User: A tryptophan in a loop marks this site on a bacterial MOSC domain-containing protein. How does the starting nanobody meet it?

Target: MDTAQQVTLAAKKGIVGNANWGGWRQVTIMEKEIWESVTSSLGVTLDPSTRRANLMVSGIELAHSRDKVVSIGGVRIKMVNETAPCNLMEEACPGLEDALKPNWRGGAFGYVIDDGEITVGDDVCWVEEEA

Starting nanobody: QVQLQESGGGVVGPGGSLRLACAFSGRISSILIAAWFRQTPGEERDFVAAIYTSDDYTSYGDFVEGRFTITRDNAKNTVNLQMNFLKPEDTADYYCAAMTRDSRTGEFDYWGQGTQVTVSS

Predicted starting complex, target first:
């Protein structure tokens, strides 16, 4: 994961300069609270970039968020499916892969709806769509 | 289970057009993303195009440059790839793929057998 304080999002493409630009997994997101809980329970200190998610966010729950729209700094992202951990997590720390498998704890991916820039500290919230 | 079958491949001159189709059968209501990939011998598969079944949102690999269009035909349970202005470098095996709601990895779980597209001068 490339670490940045500000990133540019482009609708239909993803994060500018990211390796998965123009792919089907335009943005990957991980919950900060989950990462902290898992690393604490394993008794380790691991840099969040170990997960390799594009964005780490707090204050929302990704579990079962399929078809929901999240707003990050005013940029909307449509959530599609979970991003399960791979064996690289187990190589980084024994038990990490298994700890991230349940309930979308490995994160989720989606596609970008709006062009925009987002910055560390921007608000994150679910967008209520017309029912 | 989802089963996929490609058709429409063939030989065409530079600048020509082909239309690929991917027919789905089985638990097709579980499909989240239908996609096309391509592969040349000795290379990794390249992402070509995807369509998201919830809202028909589409995404394309950069090399497509507006030349290809992915569409869905719900009456025929197919996903089609219209390929225009074909170039010799578009020569490859083209595969359709599906990601379903049951996918635990967020990867494409189901793949067709491929259809060959050859663009020759």
């Amino acid at each position: 994961m490339d670490t940045a304080q500000q990133v540019t999002l482009a609708a239909k493409k993803g994060i500018v300069g990211n390796a998965n630009w123009g792919g089907w997994r335009q943005v990957t997101i991980m919950e900060k609270e989950i990462w902290e809980s898992v690393t604490s329970s394993l008794g380790v200190t691991l840099d969040p970039s170990t997960r390799r998610a594009n964005l780490m966010v707090s204050g929302i729950e990704l579990a079962h968020s399929r078809d929901k729209v999240v707003s990050i700094g005013g940029v909307r992202i449509k959530m599609v499916n979970e991003t399960a951990p791979c064996n690289l997590m187990e190589e980084a720390c024994p038990g990490l892969e298994d700890a991230l498998k349940p309930n979308w704890r490995g994160g989720a991916f989606g596609y970008v709806i709006d062009d925009g820039e987002i910055t560390v500290g921007d608000d994150v919230c679910w967008v209520e769509e017309e029912a | 289970q989802v089963q996929l079958q490609e058709s429409g491949g063939g030989v065409v001159g530079p600048g020509g057009s082909l239309r690929l189709a991917c027919a789905f059968s089985g638990r097709i209501s579980s499909i989240l993303i239908a996609a096309w990939f391509r592969q040349t011998p000795g290379e990794e598969r390249d992402f070509v195009a995807a369509i998201y079944t919830s809202d028909d949102y589409t995404s394309y690999g950069d090399f497509v440059e507006g030349r290809f269009t992915i569409t869905r035909d719900n009456a025929k349970n197919t996903v089609n790839l219209q390929m225009n202005f074909l170039k010799p470098e578009d020569t490859a095996d083209y595969y359709c793929a599906a990601m379903t709601r049951d996918s635990r990895t967020g990867e494409f779980d189901y793949w067709g057998q491929g259809t060959q597209v050859t663009v020759s001068s």

Reply: Binder F37, F47 and F108 gather around that tryptophan, target W24, while CDR1 and CDR2 reach the strands bearing target V80, F109 and Y111. Numbering is sequential along each chain. All structures and mutation effects here are computed predictions, not measurements. Each variant is compared with the reference, the best design so far.

User: Is binding up, down or flat after the binder mutations L32Q/Y57E?

Reply: Flat, as predicted, so the reference stays. In CDR1, L32 lies against target R66 and N81; glutamine keeps the R66 contact and hydrogen-bonds to N81 and the V80 backbone. In CDR2, E57 trades the tyrosine's hydrogen bonds to target Q26 and the K12 backbone for a K12 salt bridge. Gains and losses may cancel.

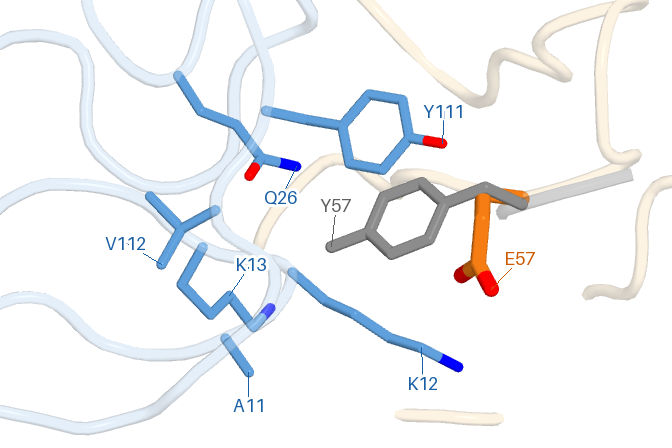
Y57E near target K12, Q26 and Y111, with the old side chain gray, the new one orange and target residues blue. Throughout, dashed lines are the polar contacts of just the one model drawn; the text goes by what most predictions agree on, which may be fewer bonds.

User: Does I33G/D55G sacrifice binding strength?

Reply: Yes, predicted strength falls. I33 in CDR1 covers target V80 and F109, while D55 in CDR2 pairs with target K78 and hydrogen-bonds to Y111. Glycines remove both side chains and may loosen the loops, but the variant has no reliable placement to show which matters.

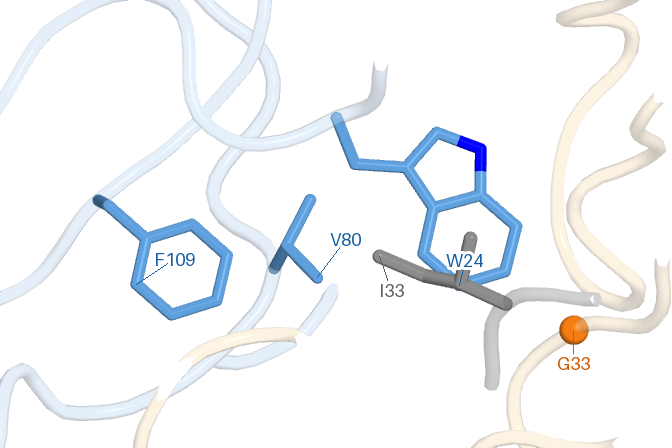
I33G beside target W24, V80 and F109.

User: Does Y52T/Y57S/R101Y weaken or strengthen the association?

Reply: It weakens it greatly in the prediction. Binder Y52 and Y57 both lean on target Y111 and bond to the target backbone, while R101 in CDR3 sits near the like-charged target R66. No dependable pose emerges. Losing the CDR2 rings plausibly outweighs any relief of repulsion.

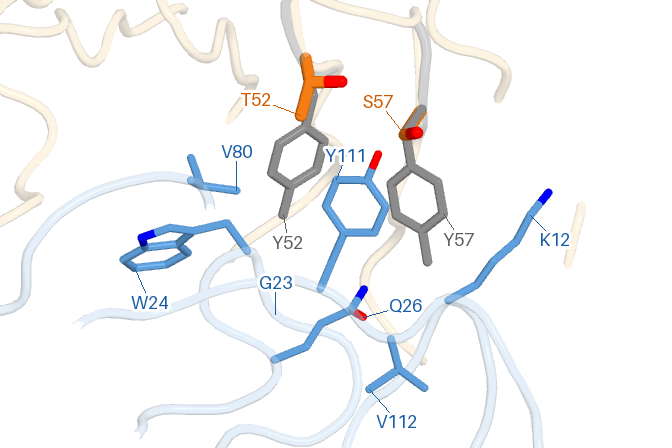
Y52T and Y57S, laid onto the reference pose, near target K12, W24, V80 and Y111.

User: Up, down or flat after I33R/Y57D?

Reply: Predicted binding is far down, with no clear docking. Arginine brings charge to where I33 meets the hydrophobic target V80 and F109, and aspartate removes the ring lying on target K12 and Y111. Since an acid at 57 is tolerated in L32Q/Y57E, I33R is the likelier cause, though it is not isolated.

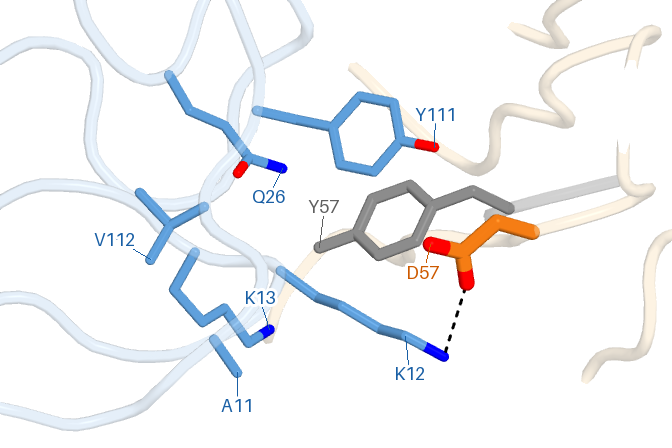
Y57D near target K12, Q26 and Y111.

User: Does I28L/T100S/T105N cost binding strength?

Reply: No, modelled strength is preserved, and the reference stands. Binder position 28 in CDR1 has no lasting contact either way, and position 100 in CDR3 loses only a graze with target N81. T105 skims target E82 and A84, whereas N105 meets target N20 and bonds backbone to backbone with R25. The pose changes, however, so these contacts may reflect the whole binder moving.

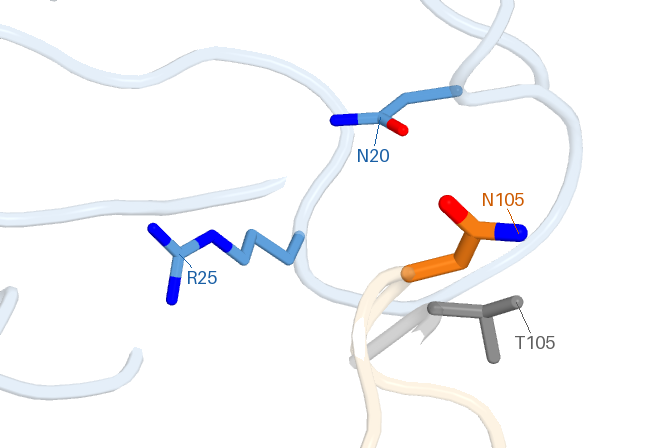
T105N near target N20 and R25, with the old binder laid onto the new pose.

User: Does T105W/G106W/F108Y weaken or strengthen the association?

Reply: It is predicted to weaken it severely. In the reference CDR3, the G106 backbone bonds to target R25 and F108 rests on target W24. Adjacent tryptophans may be too bulky for a loop that approaches so closely, although the variant's placement is too uncertain to tell.

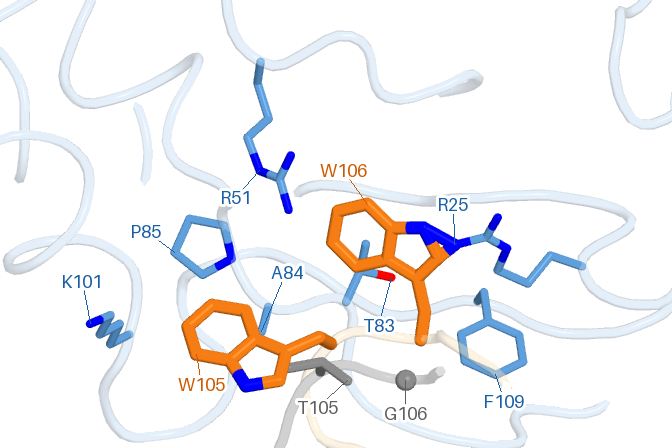
T105W and G106W near target R25, R51, A84 and F109.

User: Is binding up, down or flat with S54R/D55T/T105D?

Reply: Far up in the prediction, making this the reference. S54 in CDR2 only brushes target D67 and K78, but the longer arginine forms a salt bridge with D67. T55 gives up the bridge to target K78 yet keeps the Y111 hydrogen bond. In CDR3, the backbones of D105, S103 and R104 now bond to target R25, N81 and A84 respectively, and binder I33 also reaches target W24. The new charge pair and a better seated CDR3 may both contribute.

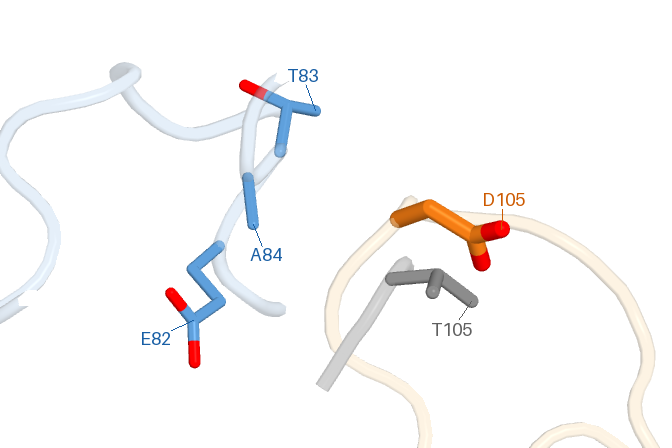
T105D beside target E82, T83 and A84.

User: Does Y52F/T55D sacrifice strength?

Reply: Yes, computed strength drops sharply, and no trustworthy pose remains. Phenylalanine lacks the hydroxyl that links binder Y52 to the target W24 backbone. T55D restores the starting aspartate where threonine bonds to target Y111, now beside binder R54. Either mutation, or their combination, could unsettle CDR2.

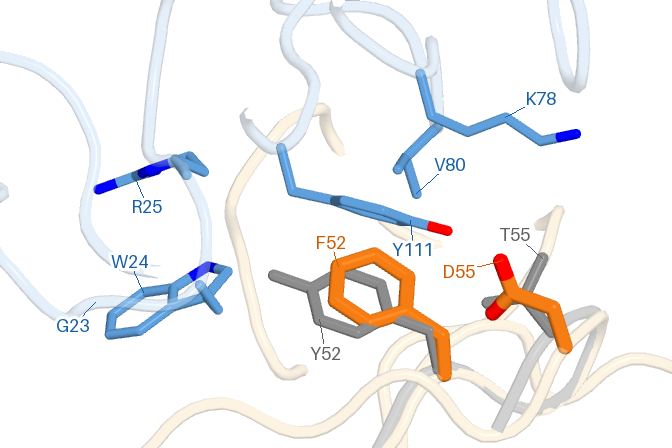
Y52F and T55D, laid onto the reference pose, near target W24, K78 and Y111.

User: Is the association weaker or stronger with Y52F/R104Y?

Reply: Much weaker, by prediction. Besides the hydroxyl at 52, the binder loses a CDR3 arginine that pairs with target E82 and bonds to the target K101 backbone. Shedding these polar links together may be too much in this background, but there is no credible pose from which to judge either mutation.

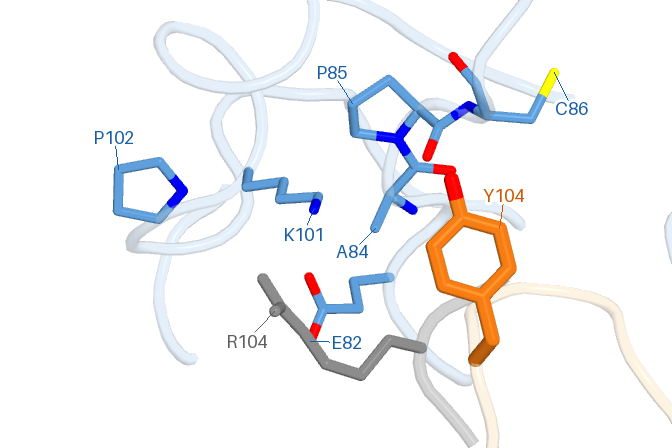
R104Y, laid onto the reference pose, near target E82, A84 and K101.

User: Up, down or flat after L32F/A50V?

Reply: Modelled binding is far down. F32 adds target V80 to the leucine's contacts with R66 and N81, while V50 in CDR2 loses alanine's faint touch on target W24. Binder I33 comes away from target W24 and F109, and R54 no longer nestles against target D67. The extra bulk seems to displace useful neighbours.

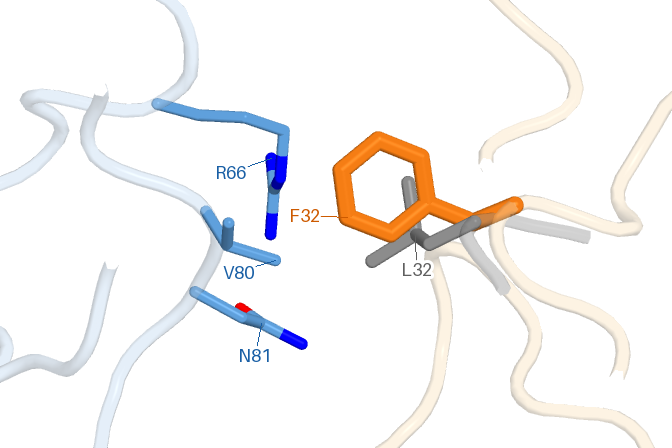
L32F beside target R66, V80 and N81.

User: Does L32G/M99S give up binding strength?

Reply: Yes, a large loss is predicted, with no settled pose. L32 rests against target R66 and N81, and M99 in CDR3 against target F109. Glycine and serine are probably too small to cover those surfaces.

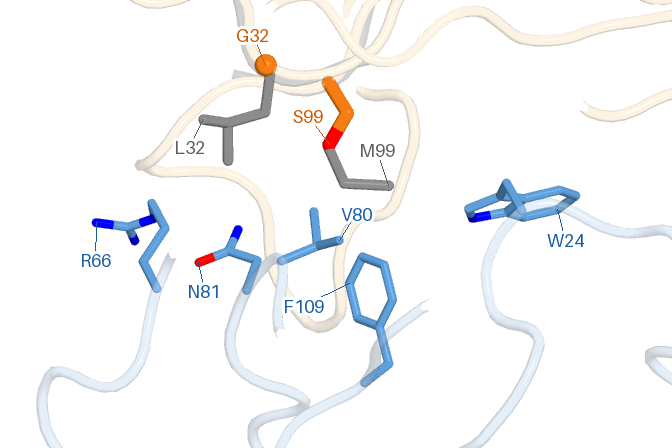
L32G and M99S, laid onto the reference pose, near target R66, N81 and F109.

User: Does S103G/G106S weaken or strengthen the association?

Reply: It weakens the computed association greatly. Binder position 103 loses its backbone bond to target N81. S106 engages target E82 in place of glycine's backbone bonds to W24 and R25, and binder I33 and F37 lose contact with W24. Glycine at 106 may permit a loop shape that other residues disfavor.

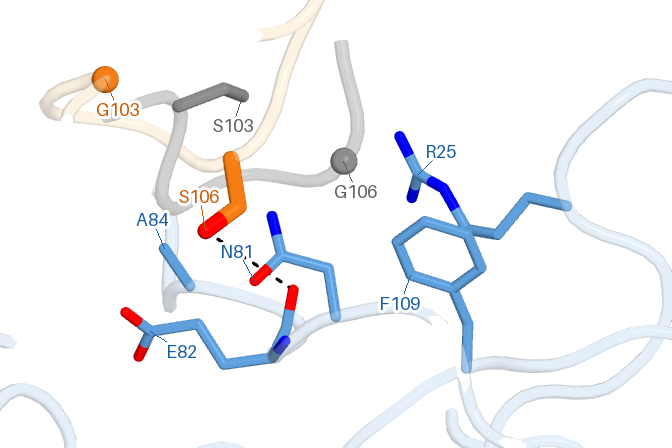
S103G and G106S near target R25, N81 and E82.

User: Up, down or flat with Y57F/R104Y?

Reply: Up, as modelled, and both mutations join the reference. F57 loses the hydroxyl's bonds to the target K12 and V112 backbones but stays against K12 and Y111. Y104 abandons the target E82 salt bridge and lies on A84. Binder D105 gains a salt bridge to target R51 and a backbone bond to A84, while binder R101 replaces S103 in bonding to target N81. This CDR3 rearrangement may more than repay the lost bonds.

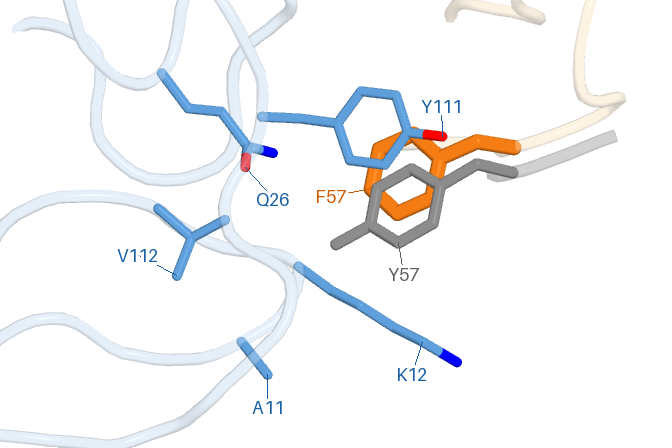
Y57F near target K12, Y111 and V112.

User: Does S30D/Y52F sacrifice binding strength?

Reply: No, predicted strength improves, and this becomes the reference. Position 30 in CDR1 has no persistent contact before or after. F52 loses the bond to the target W24 backbone but keeps its ring against W24, V80 and Y111. These contacts do not explain the gain. Y52F also appears in variants that fare much worse, so its effect may depend on the surrounding sequence.

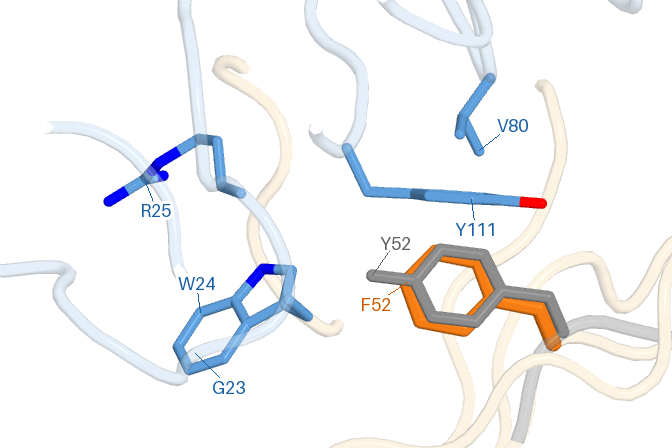
Y52F among target W24, V80 and Y111.

User: Does F57W/S103P/F108D weaken or strengthen the association?

Reply: It is expected to weaken it greatly. W57 keeps the contacts with target K12 and Y111, and P103 settles against target E82 and A84. But D108 loses the phenylalanine's hold on target W24, and binder F47 and F52 lose theirs too, with the small A35 and A97 meeting it instead. Disruption of that aromatic enclosure is a likely cause.

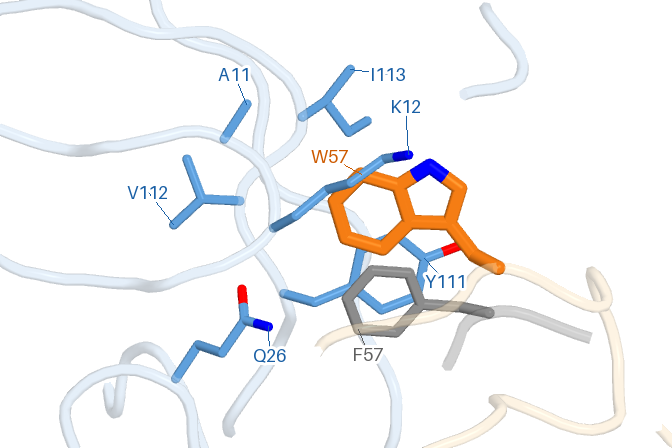
F57W near target K12, Q26 and Y111.

User: Is binding up, down or flat after I33L/R54N?

Reply: Down, in the prediction. I33 spans target W24, V80 and F109, whereas the differently branched leucine reaches only W24. N54 replaces the salt bridge to target D67 with a neutral hydrogen bond. Either loss could account for the decline.

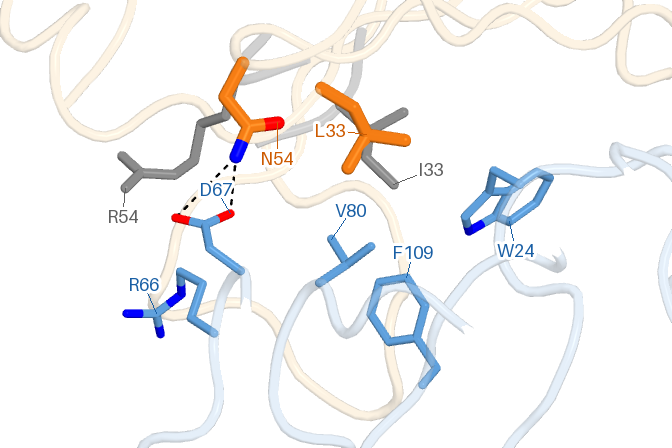
I33L and R54N near target W24, D67, V80 and F109.

User: Does L32E/F57M cost strength?

Reply: Yes, modelled strength falls steeply, and the binder has no convincing placement. Glutamate puts a charge where L32 touches target N81, and flexible methionine replaces the flat ring against target K12 and Y111. Both may erode packing.

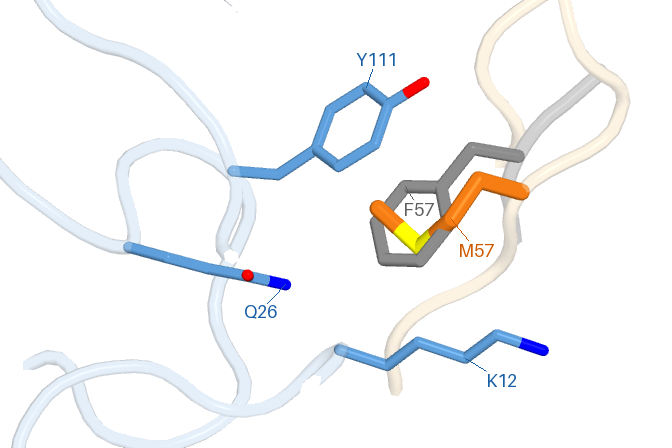
F57M beside target K12, Q26 and Y111.

User: Which design comes out best overall?

Reply: The one carrying S30D/Y52F/S54R/D55T/Y57F/R104Y/T105D. It has a confidently modelled interface and is predicted to bind far better than the start.

Final sequence: QVQLQESGGGVVGPGGSLRLACAFSGRISDILIAAWFRQTPGEERDFVAAIFTRTDFTSYGDFVEGRFTITRDNAKNTVNLQMNFLKPEDTADYYCAAMTRDSYDGEFDYWGQGTQVTVSS

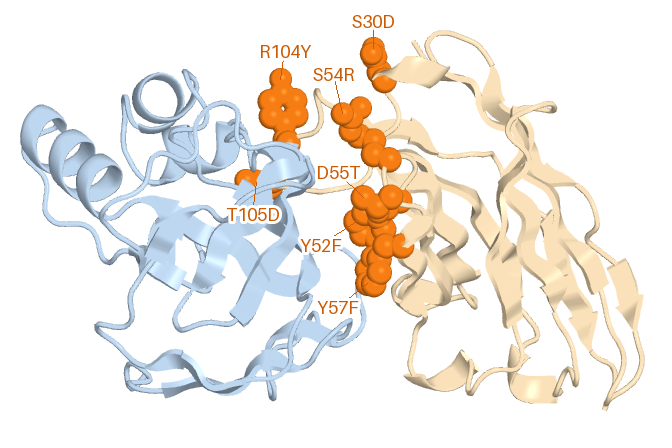
The final complex, with the target pale blue, the binder pale orange and side chains that differ from the start as orange spheres.

User: What does this target want from a binder?

Reply: The predictions favor a hydrophobic enclosure for target W24, built from binder framework F37 and F47 with I33, F52, M99 and F108. Isoleucine at 33 extends that surface over target V80 and F109, and aromatic rings at 52 and 57 cover target Y111, their hydroxyls dispensable in the final context.

Around this core they favor complementary charges: binder R54 with target D67, D62 with target K13, D105 with target R51 and E107 with target R25. Binder T55 supplies a hydrogen bond to target Y111, Y104 lies along target A84, P85 and C86, and G106 brings its backbone to target W24 and R25.

They disfavor variants that add a side chain at binder 106, put charge at 33 or 108, shrink the hydrophobic contacts, or add bulk at 32 and 50. Because the mutations come in groups, these preferences are inferences, and a mutation from a losing variant can be worth retrying with different partners.